# Designing a minibinder against ribosomal protein L40E

The target is ribosomal protein L40E from Bacteroidota.

Target sequence: MDIETARYITTYYYHLFSDEEKLALRHQHSTIKLSDREEDNHIKVTELYKEKGWLSDWQPALDLLKDGEDVFYINVAKRIMAESPHKVFLNYCSKCNGLARTPQAKQCRFCGYDWH

Starting binder sequence: MKKTKLEEVKEGLKEMIEDYIEIIAKRDDEIKKELENLLKALDEVDNPFSIMIFFWEVEDLADKLIDMEDELSKEEIDKVLKDLDEVDKLIMEV

The predicted pose of the binder on its target:
């Protein structure tokens, strides 16, 4: 699977990510501190941190990123297509077989064929 | 016209960011500028992946506001948490 197809799948089918894949992505983009909070001082804040997974063990998620971000996206896309292929619409142009920019696109970005 | 799930999340994010700007306006110009930049960038968000990344950036700023709890009132902290919870519920449906 090429990176363009992987990015199409990961961009438009985020809801098909596993919890560990979401956590790995959160870690990649987060500057949030991952530290203990005093429960007796601000219980709502501590509950928020737990609910969001901000106090989680990140190591299993970090292992998903060990070979870099592009490999991560390819692996996520491959898993989605292995487990839930019927939930993914790969919007190929019928004229040139190019993958459209989005699942909702009505015109090919390569040959201009319009299927409105 | 019926709003999409993405449009509902973007409206919630706009309100959240505007509330956060109001809370921080007299206290931290750097966080205020970050929030203002995010508010401008929100118009460019058009897919589930980018909306989730965008939300996480706002959550990072929410954490910075929560860390300022000694400088904010209890009502302001409760507002930060309420807005965060509301958008979190909306974004789970995208």
């Amino acid at each position: 699977m090429d990176i363009e197809t992987a990015r199409y799948i990961t961009t438009y089918y985020y809801h098909l990510f596993s919890d560990e894949e979401k956590l790995a992505l959160r870690h990649q983009h987060s500057t949030i501190k991952l530290s203990d909070r005093e429960e007796d001082n601000h219980i709502k804040v501590t509950e928020l941190y737990k609910e969001k997974g901000w106090l989680s063990d990140w190591q299993p998620a970090l292992d998903l990123l060990k070979d870099g971000e592009d490999v991560f996206y390819i692996n996520v896309a491959k898993r989605i297509m292995a487990e839930s292929p019927h939930k993914v619409f790969l919007n190929y142009c019928s004229k040139c077989n190019g993958l459209a920019r989005t699942p909702q696109a009505k015109q090919c970005r390569f040959c201009g064929y319009d299927w409105h | 016209m019926k709003k999409t799930k993405l449009e509902e999340v973007k409206e919630g994010l706009k309100e959240m960011i505007e509330d956060y700007i109001e809370i921080i306006a007299k206290r931290d110009d750097e966080i205020k500028k970050e929030l203002e930049n995010l508010l401008k960038a929100l118009d460019e968000v058009d897919n589930p992946f980018s909306i989730m990344i965008f939300f996480w950036e706002v959550e990072d700023l929410a954490d910075k506001l929560i860390d300022m709890e000694d400088e904010l009132s209890k009502e302001e902290i409760d507002k930060v948490l309420k807005d965060l919870d509301e958008v979190d519920k909306l974004i789970m449906e995208v």

All structures and binding outcomes below were computed, and none was measured.

## Step 1: D67E

With D67E on the binder, predicted affinity decreased relative to the starting design. D67, in the binder's third helix, had formed a salt bridge with target R37. Glutamate kept the charge and added a methylene group, yet the variant could not be placed reliably on the target, leaving no contacts to explain the loss.

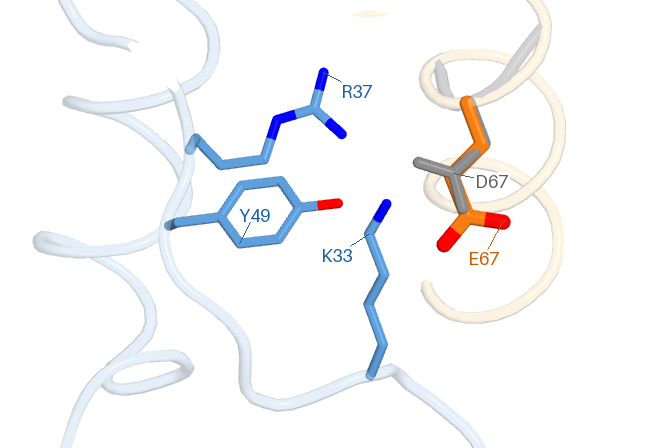
D67E laid onto the earlier pose near target K33, R37 and Y49, with the old side chain gray, the new one orange and target residues blue. Only one of the repeated predictions is pictured each time, with dashes for its possible hydrogen bonds; the text follows the consensus of the predictions, so the two can differ.

## Step 2: E59K/L81F

The E59K/L81F variant was predicted to be a much weaker binder than the starting design. Binder E59, in helix 3, had formed salt bridges with target R26 and K52 and rested against W54, while L81, in helix 4, had lain against target K44 and V45. No dependable binding mode emerged. Lysine may have been repelled by the basic residues, but the bulkier F81 could also have contributed.

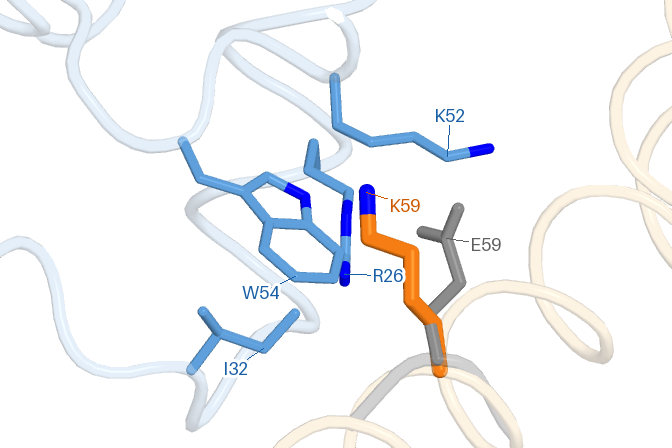
E59K laid onto the earlier pose, with target R26, I32, K52 and W54.

## Step 3: D63L/L81F

When D63L/L81F was tried, modelled binding dropped. Binder D63, in helix 3, had touched target I32 and made a hydrogen bond to Y49 that leucine's side chain could not supply. The variant's placement was uncertain, and the effects of the two substitutions could not be separated. The starting design remained the best so far.

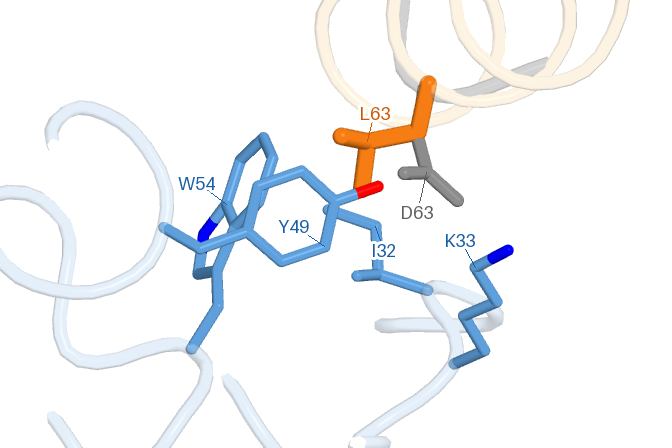
D63L laid onto the earlier pose, with target I32, K33, Y49 and W54.

## Step 4: F49L

F49L increased predicted affinity relative to the starting design. Binder F49, early in helix 3, had contacted target R7, T11, L25 and Y73. Leucine kept the backbone hydrogen bond to T11 and settled against T11, Y14 and Y73. The binder shifted, and its I66 left target V45. A smaller, more flexible hydrophobic side chain may have fitted this patch better. F49L was carried forward as the best design so far.

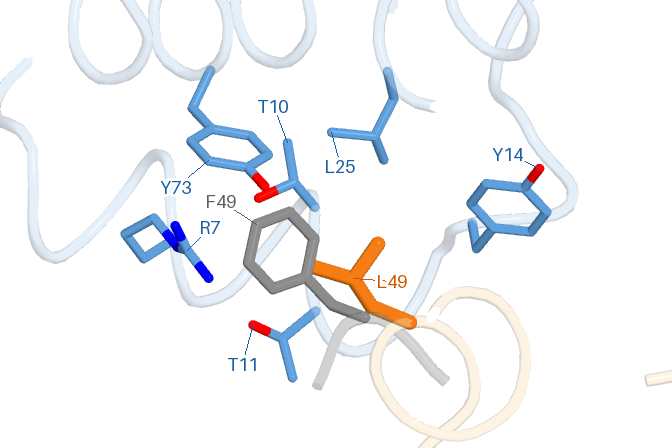
F49L with target R7, T10, T11, Y14, L25 and Y73.

## Step 5: L49Y

Set against the best design so far, L49Y was a much weaker binder in the prediction. The binder's leucine had nestled against target T11, Y14 and Y73, whereas the tyrosine variant had no trustworthy placement. Since phenylalanine had been accommodated here, the ring alone was an unlikely cause. The added hydroxyl may have lacked room or a hydrogen-bonding partner.

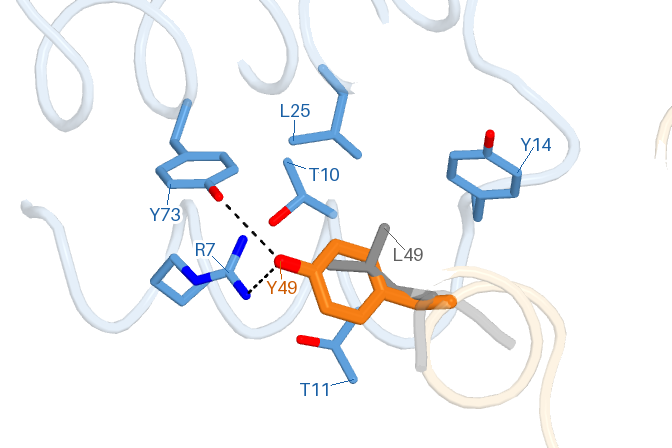
L49Y with target R7, T10, T11, Y14, L25 and Y73.

## Step 6: L49S

With L49S, computed binding fell sharply, and the binder's position on the target became uncertain. Serine is short and polar, so it probably could not replace leucine's nonpolar contact with target T11, Y14 and Y73. Reducing the size of the side chain was evidently not helpful in itself.

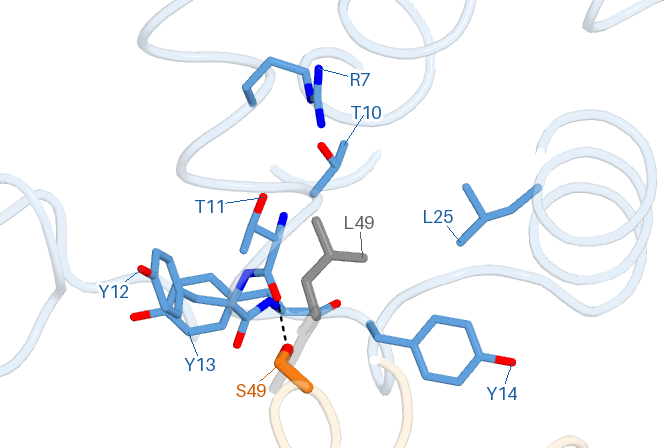
L49S with target R7, T10, T11, Y12, Y13, Y14 and L25.

## Step 7: L49G

L49G lowered predicted affinity relative to the best design so far. With no side chain at position 49, the binder moved, and the G49 backbone hydrogen-bonded to target Y13, Y14 and H15 instead of T11. Binder N47 lost target T11 and Y12, and P48 traded Y12 for H15. Binder I53 reached target T11, and E59 bonded to H29, but these gains apparently did not repay the lost hydrophobic packing.

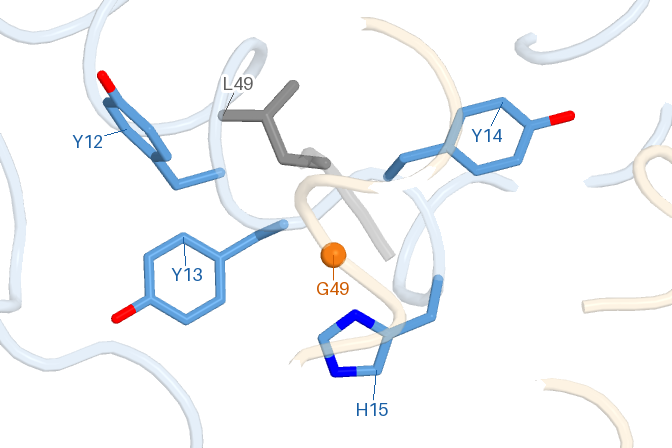
L49G with the old binder laid onto the new pose, beside target Y12, Y13, Y14 and H15.

## Step 8: N47D/P48V

The N47D/P48V variant was expected to bind far more weakly than the best design so far. Binder N47, in the loop before helix 3, had leaned on target T11 and Y12, and P48, at the start of that helix, on Y12. The variant gave no credible arrangement with the target. The new charge, the loss of proline's rigidity, or both could have disturbed this corner.

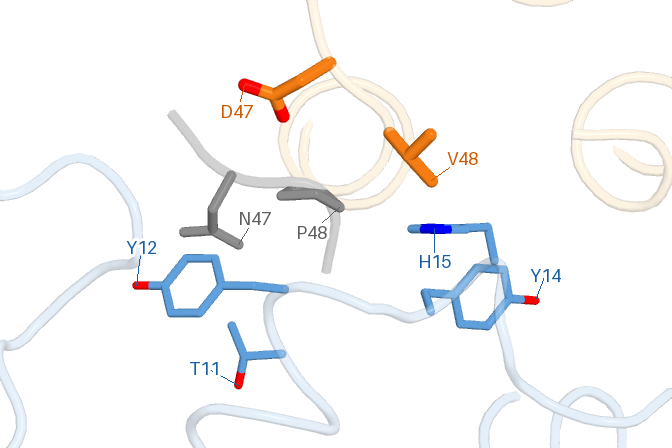
N47D/P48V with target T11, Y12, Y14 and H15.

## Step 9: E59G

On trying E59G, predicted binding declined. Binder E59 had held a salt bridge with target R26, whereas glycine only grazed W54. The binder shifted, its D60 also lost a salt bridge to R26, and its I53 left target H29. Removing the carboxylate probably loosened this region, and glycine's flexibility may also have unsettled the helix.

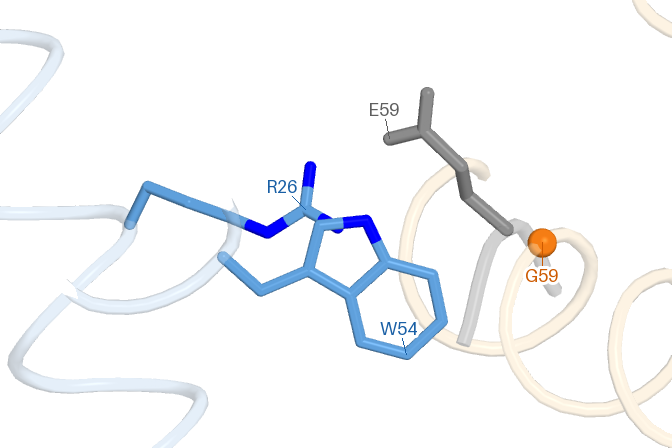
E59G with target R26 and W54.

## Step 10: P48D

P48D decreased computed affinity relative to the best design so far. The binder's proline had sat against target Y12, while aspartate merely brushed T11, Y14 and H15. Binder L49 gained target L25 and E59 gained I32, but the L49 backbone bond to T11 and the D60 salt bridge to R26 disappeared. Proline's rigid, nonpolar ring seemed to suit this aromatic surface better than a carboxylate. F49L alone remained the best design so far.

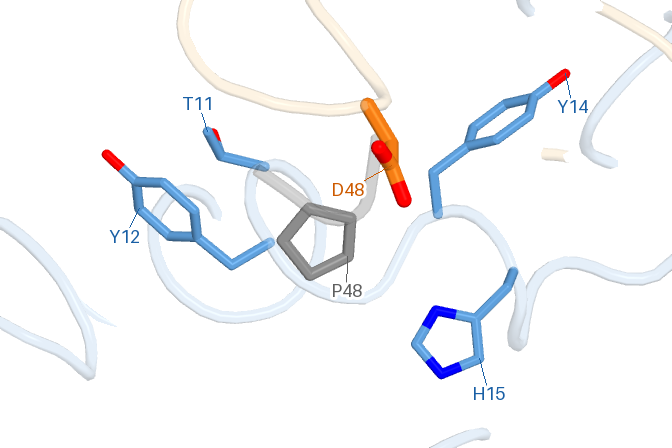
P48D with target T11, Y12, Y14 and H15.

## Step 11: D63A/D67E

The D63A/D67E variant was predicted to be a much stronger binder than the best design so far. In the F49L design, neither aspartate had kept a consistent contact with the target. Now A63 lay against target Y49, and E67 formed a salt bridge with R37 and touched V45. As the binder shifted, its E57 met target H29 and paired with K33, its E59 hydrogen-bonded to W54, and its I53 left H29.

A small nonpolar residue may have let helix 3 sit snugly against the tyrosine while the longer acid reached the arginine. Neither substitution could take sole credit: D63A was never tested alone, and D67E had been unfavorable by itself in the starting design. Both were carried forward with F49L.

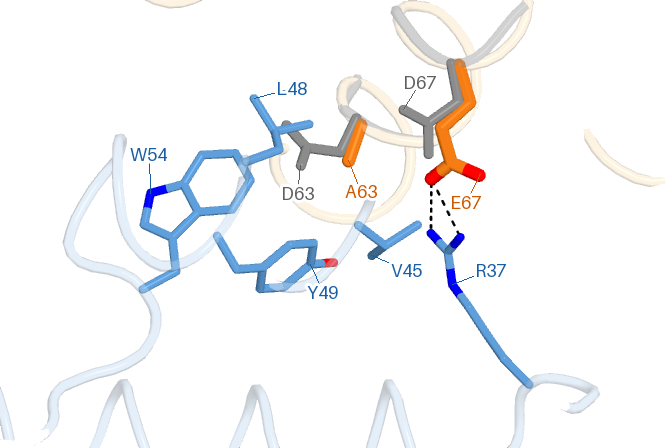
D63A/D67E with the old binder laid onto the new pose, beside target R37, V45, L48, Y49 and W54.

## Step 12: D70E

With D70E, modelled binding held roughly steady. Neither acid made a lasting contact with the target from this position late in the binder's third helix, so the extra length apparently had nothing to reach. The substitution was not kept.

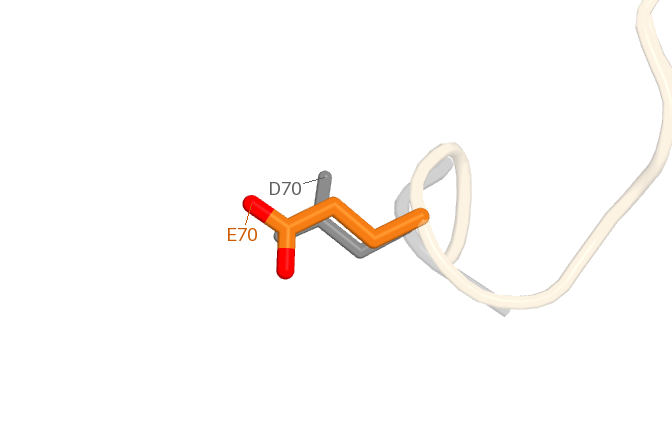
D70E, with no target residue near enough to be drawn.

## Step 13: E59Q

E59Q reduced predicted affinity relative to the best design so far. Binder E59 had combined a salt bridge to target R26 with a hydrogen bond to W54. Glutamine still rested against W54 but lost that bond, and it held R26 through a hydrogen bond only. Because the two side chains are similar in shape, this suggested that the negative charge mattered, in keeping with the results for glycine and the lysine-containing variant.

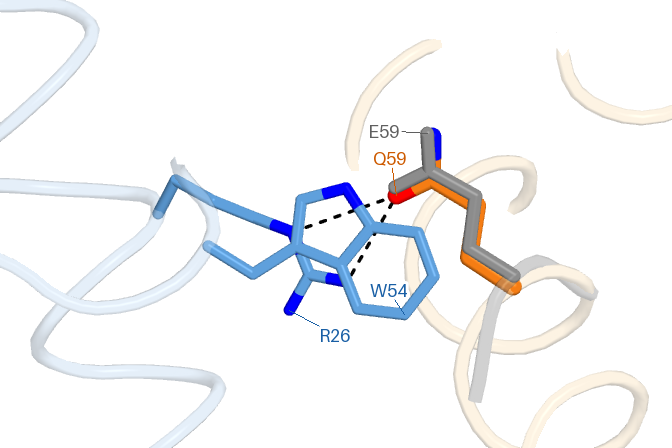
E59Q with target R26 and W54.

## Step 14: E69S

Compared with the best design so far, E69S was a far weaker binder in the model. Binder E69, in helix 3, had only skimmed target K44, and serine made no persistent contact. So small a change in contacts did not explain the size of the loss. Longer-range attraction to the target or the stability of the helix may have been involved.

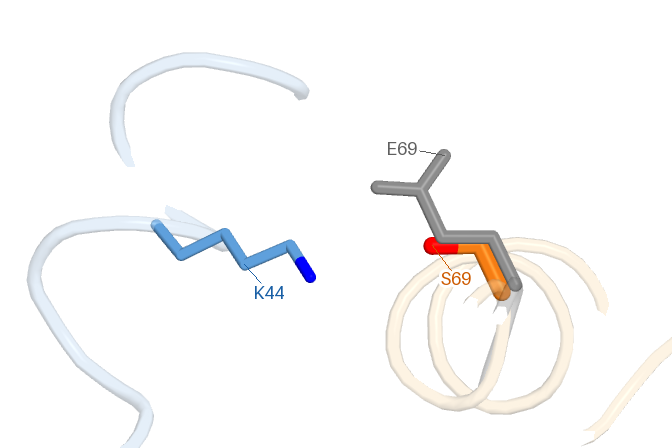
E69S with target K44.

## Step 15: E30K

When E30K was tried, predicted binding stayed about level. Position 30, in the binder's second helix, had no regular contact with the target before or after, which probably explained why a charge reversal was tolerated. The substitution was not retained.

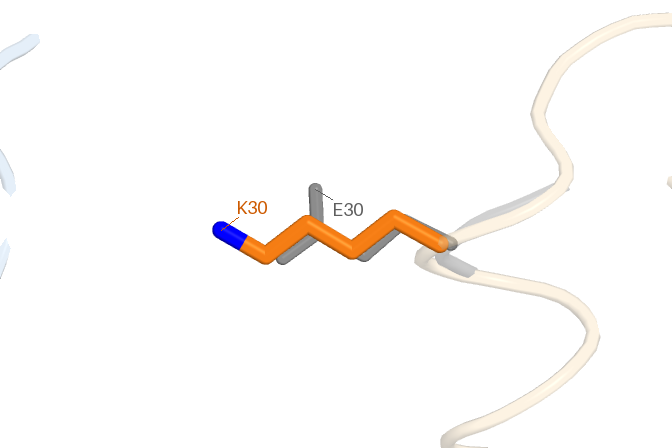
E30K, with no target residue within drawing range.

## Step 16: K2L

With K2L, computed affinity approximately matched that of the best design so far. Neither lysine nor leucine engaged the target from the binder's N-terminal loop, so the added hydrophobic surface seemed to have no partner. K2 stayed in place.

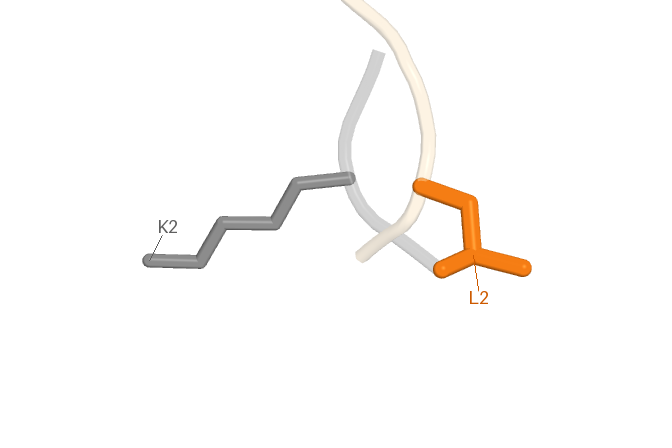
K2L, with no target residue close enough to appear.

## Step 17: L49N

The L49N variant was predicted to bind much more weakly than the best design so far. Asparagine gave up leucine's contacts with target T11, Y14 and Y73, instead touching Y12 and hydrogen-bonding to its backbone and to H15. The binder moved, and its N47 and P48 lost their hold on the target's T11/Y12 patch. Binder F55 gained target R26 and W54, and the E59 backbone bonded to target Y49, without rescuing the result. As with serine and tyrosine, a polar group appeared poorly suited to position 49.

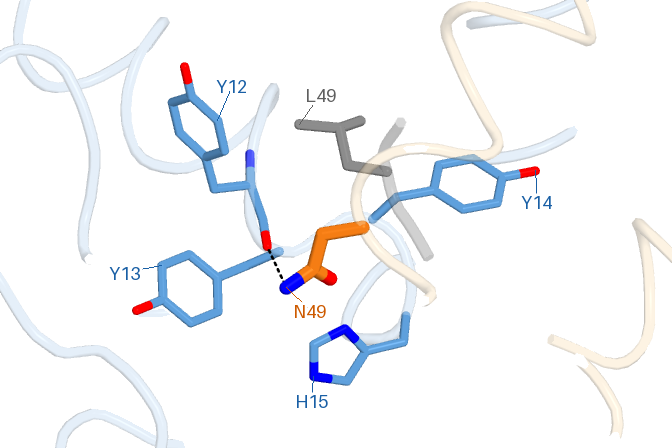
L49N with the old binder laid onto the new pose, beside target Y12, Y13, Y14 and H15.

## The final design and what the predictions favor

The best design overall was F49L/D63A/D67E, from step 11. Its interface was modelled with confidence, and its predicted binding was far stronger than that of the starting design.

Final sequence: MKKTKLEEVKEGLKEMIEDYIEIIAKRDDEIKKELENLLKALDEVDNPLSIMIFFWEVEDLAAKLIEMEDELSKEEIDKVLKDLDEVDKLIMEV

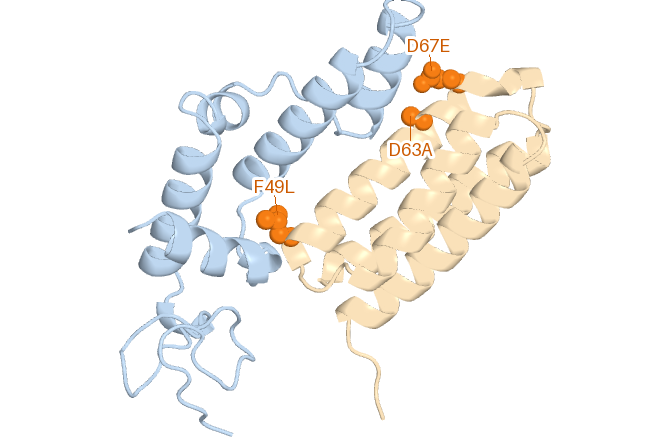
The final complex, with the target pale blue, the binder pale orange and side chains that differ from the start as orange spheres.

The predictions favored an interface carried mainly by binder helix 3. At its start, they preferred a medium-sized hydrophobic residue, L49, against target T11, Y14 and Y73, with its backbone bonded to T11. They also favored keeping P48 against target Y12, with N47 alongside. Binder M52 on target Y14, W56 on L25, R26 and H29, and L84 on W54 supplied further packing, although these were never varied.

Farther along, the favored design matched acids to the target's basic residues. Binder E59 and D60 paired with R26, E57 with K33, and E67 with R37, and the evidence for needing the charge was clearest at position 59. Small, nonpolar A63 against target Y49 was favored together with E67, and E69 was worth keeping despite its faint contact.

The predictions argued against polar residues or glycine at binder position 49, aspartate at 48, removal of the charge at 59, and serine at 69. Both combinations containing L81F also fared poorly. The substitutions at positions 2, 30 and 70, which did not engage the target, offered no predicted gain.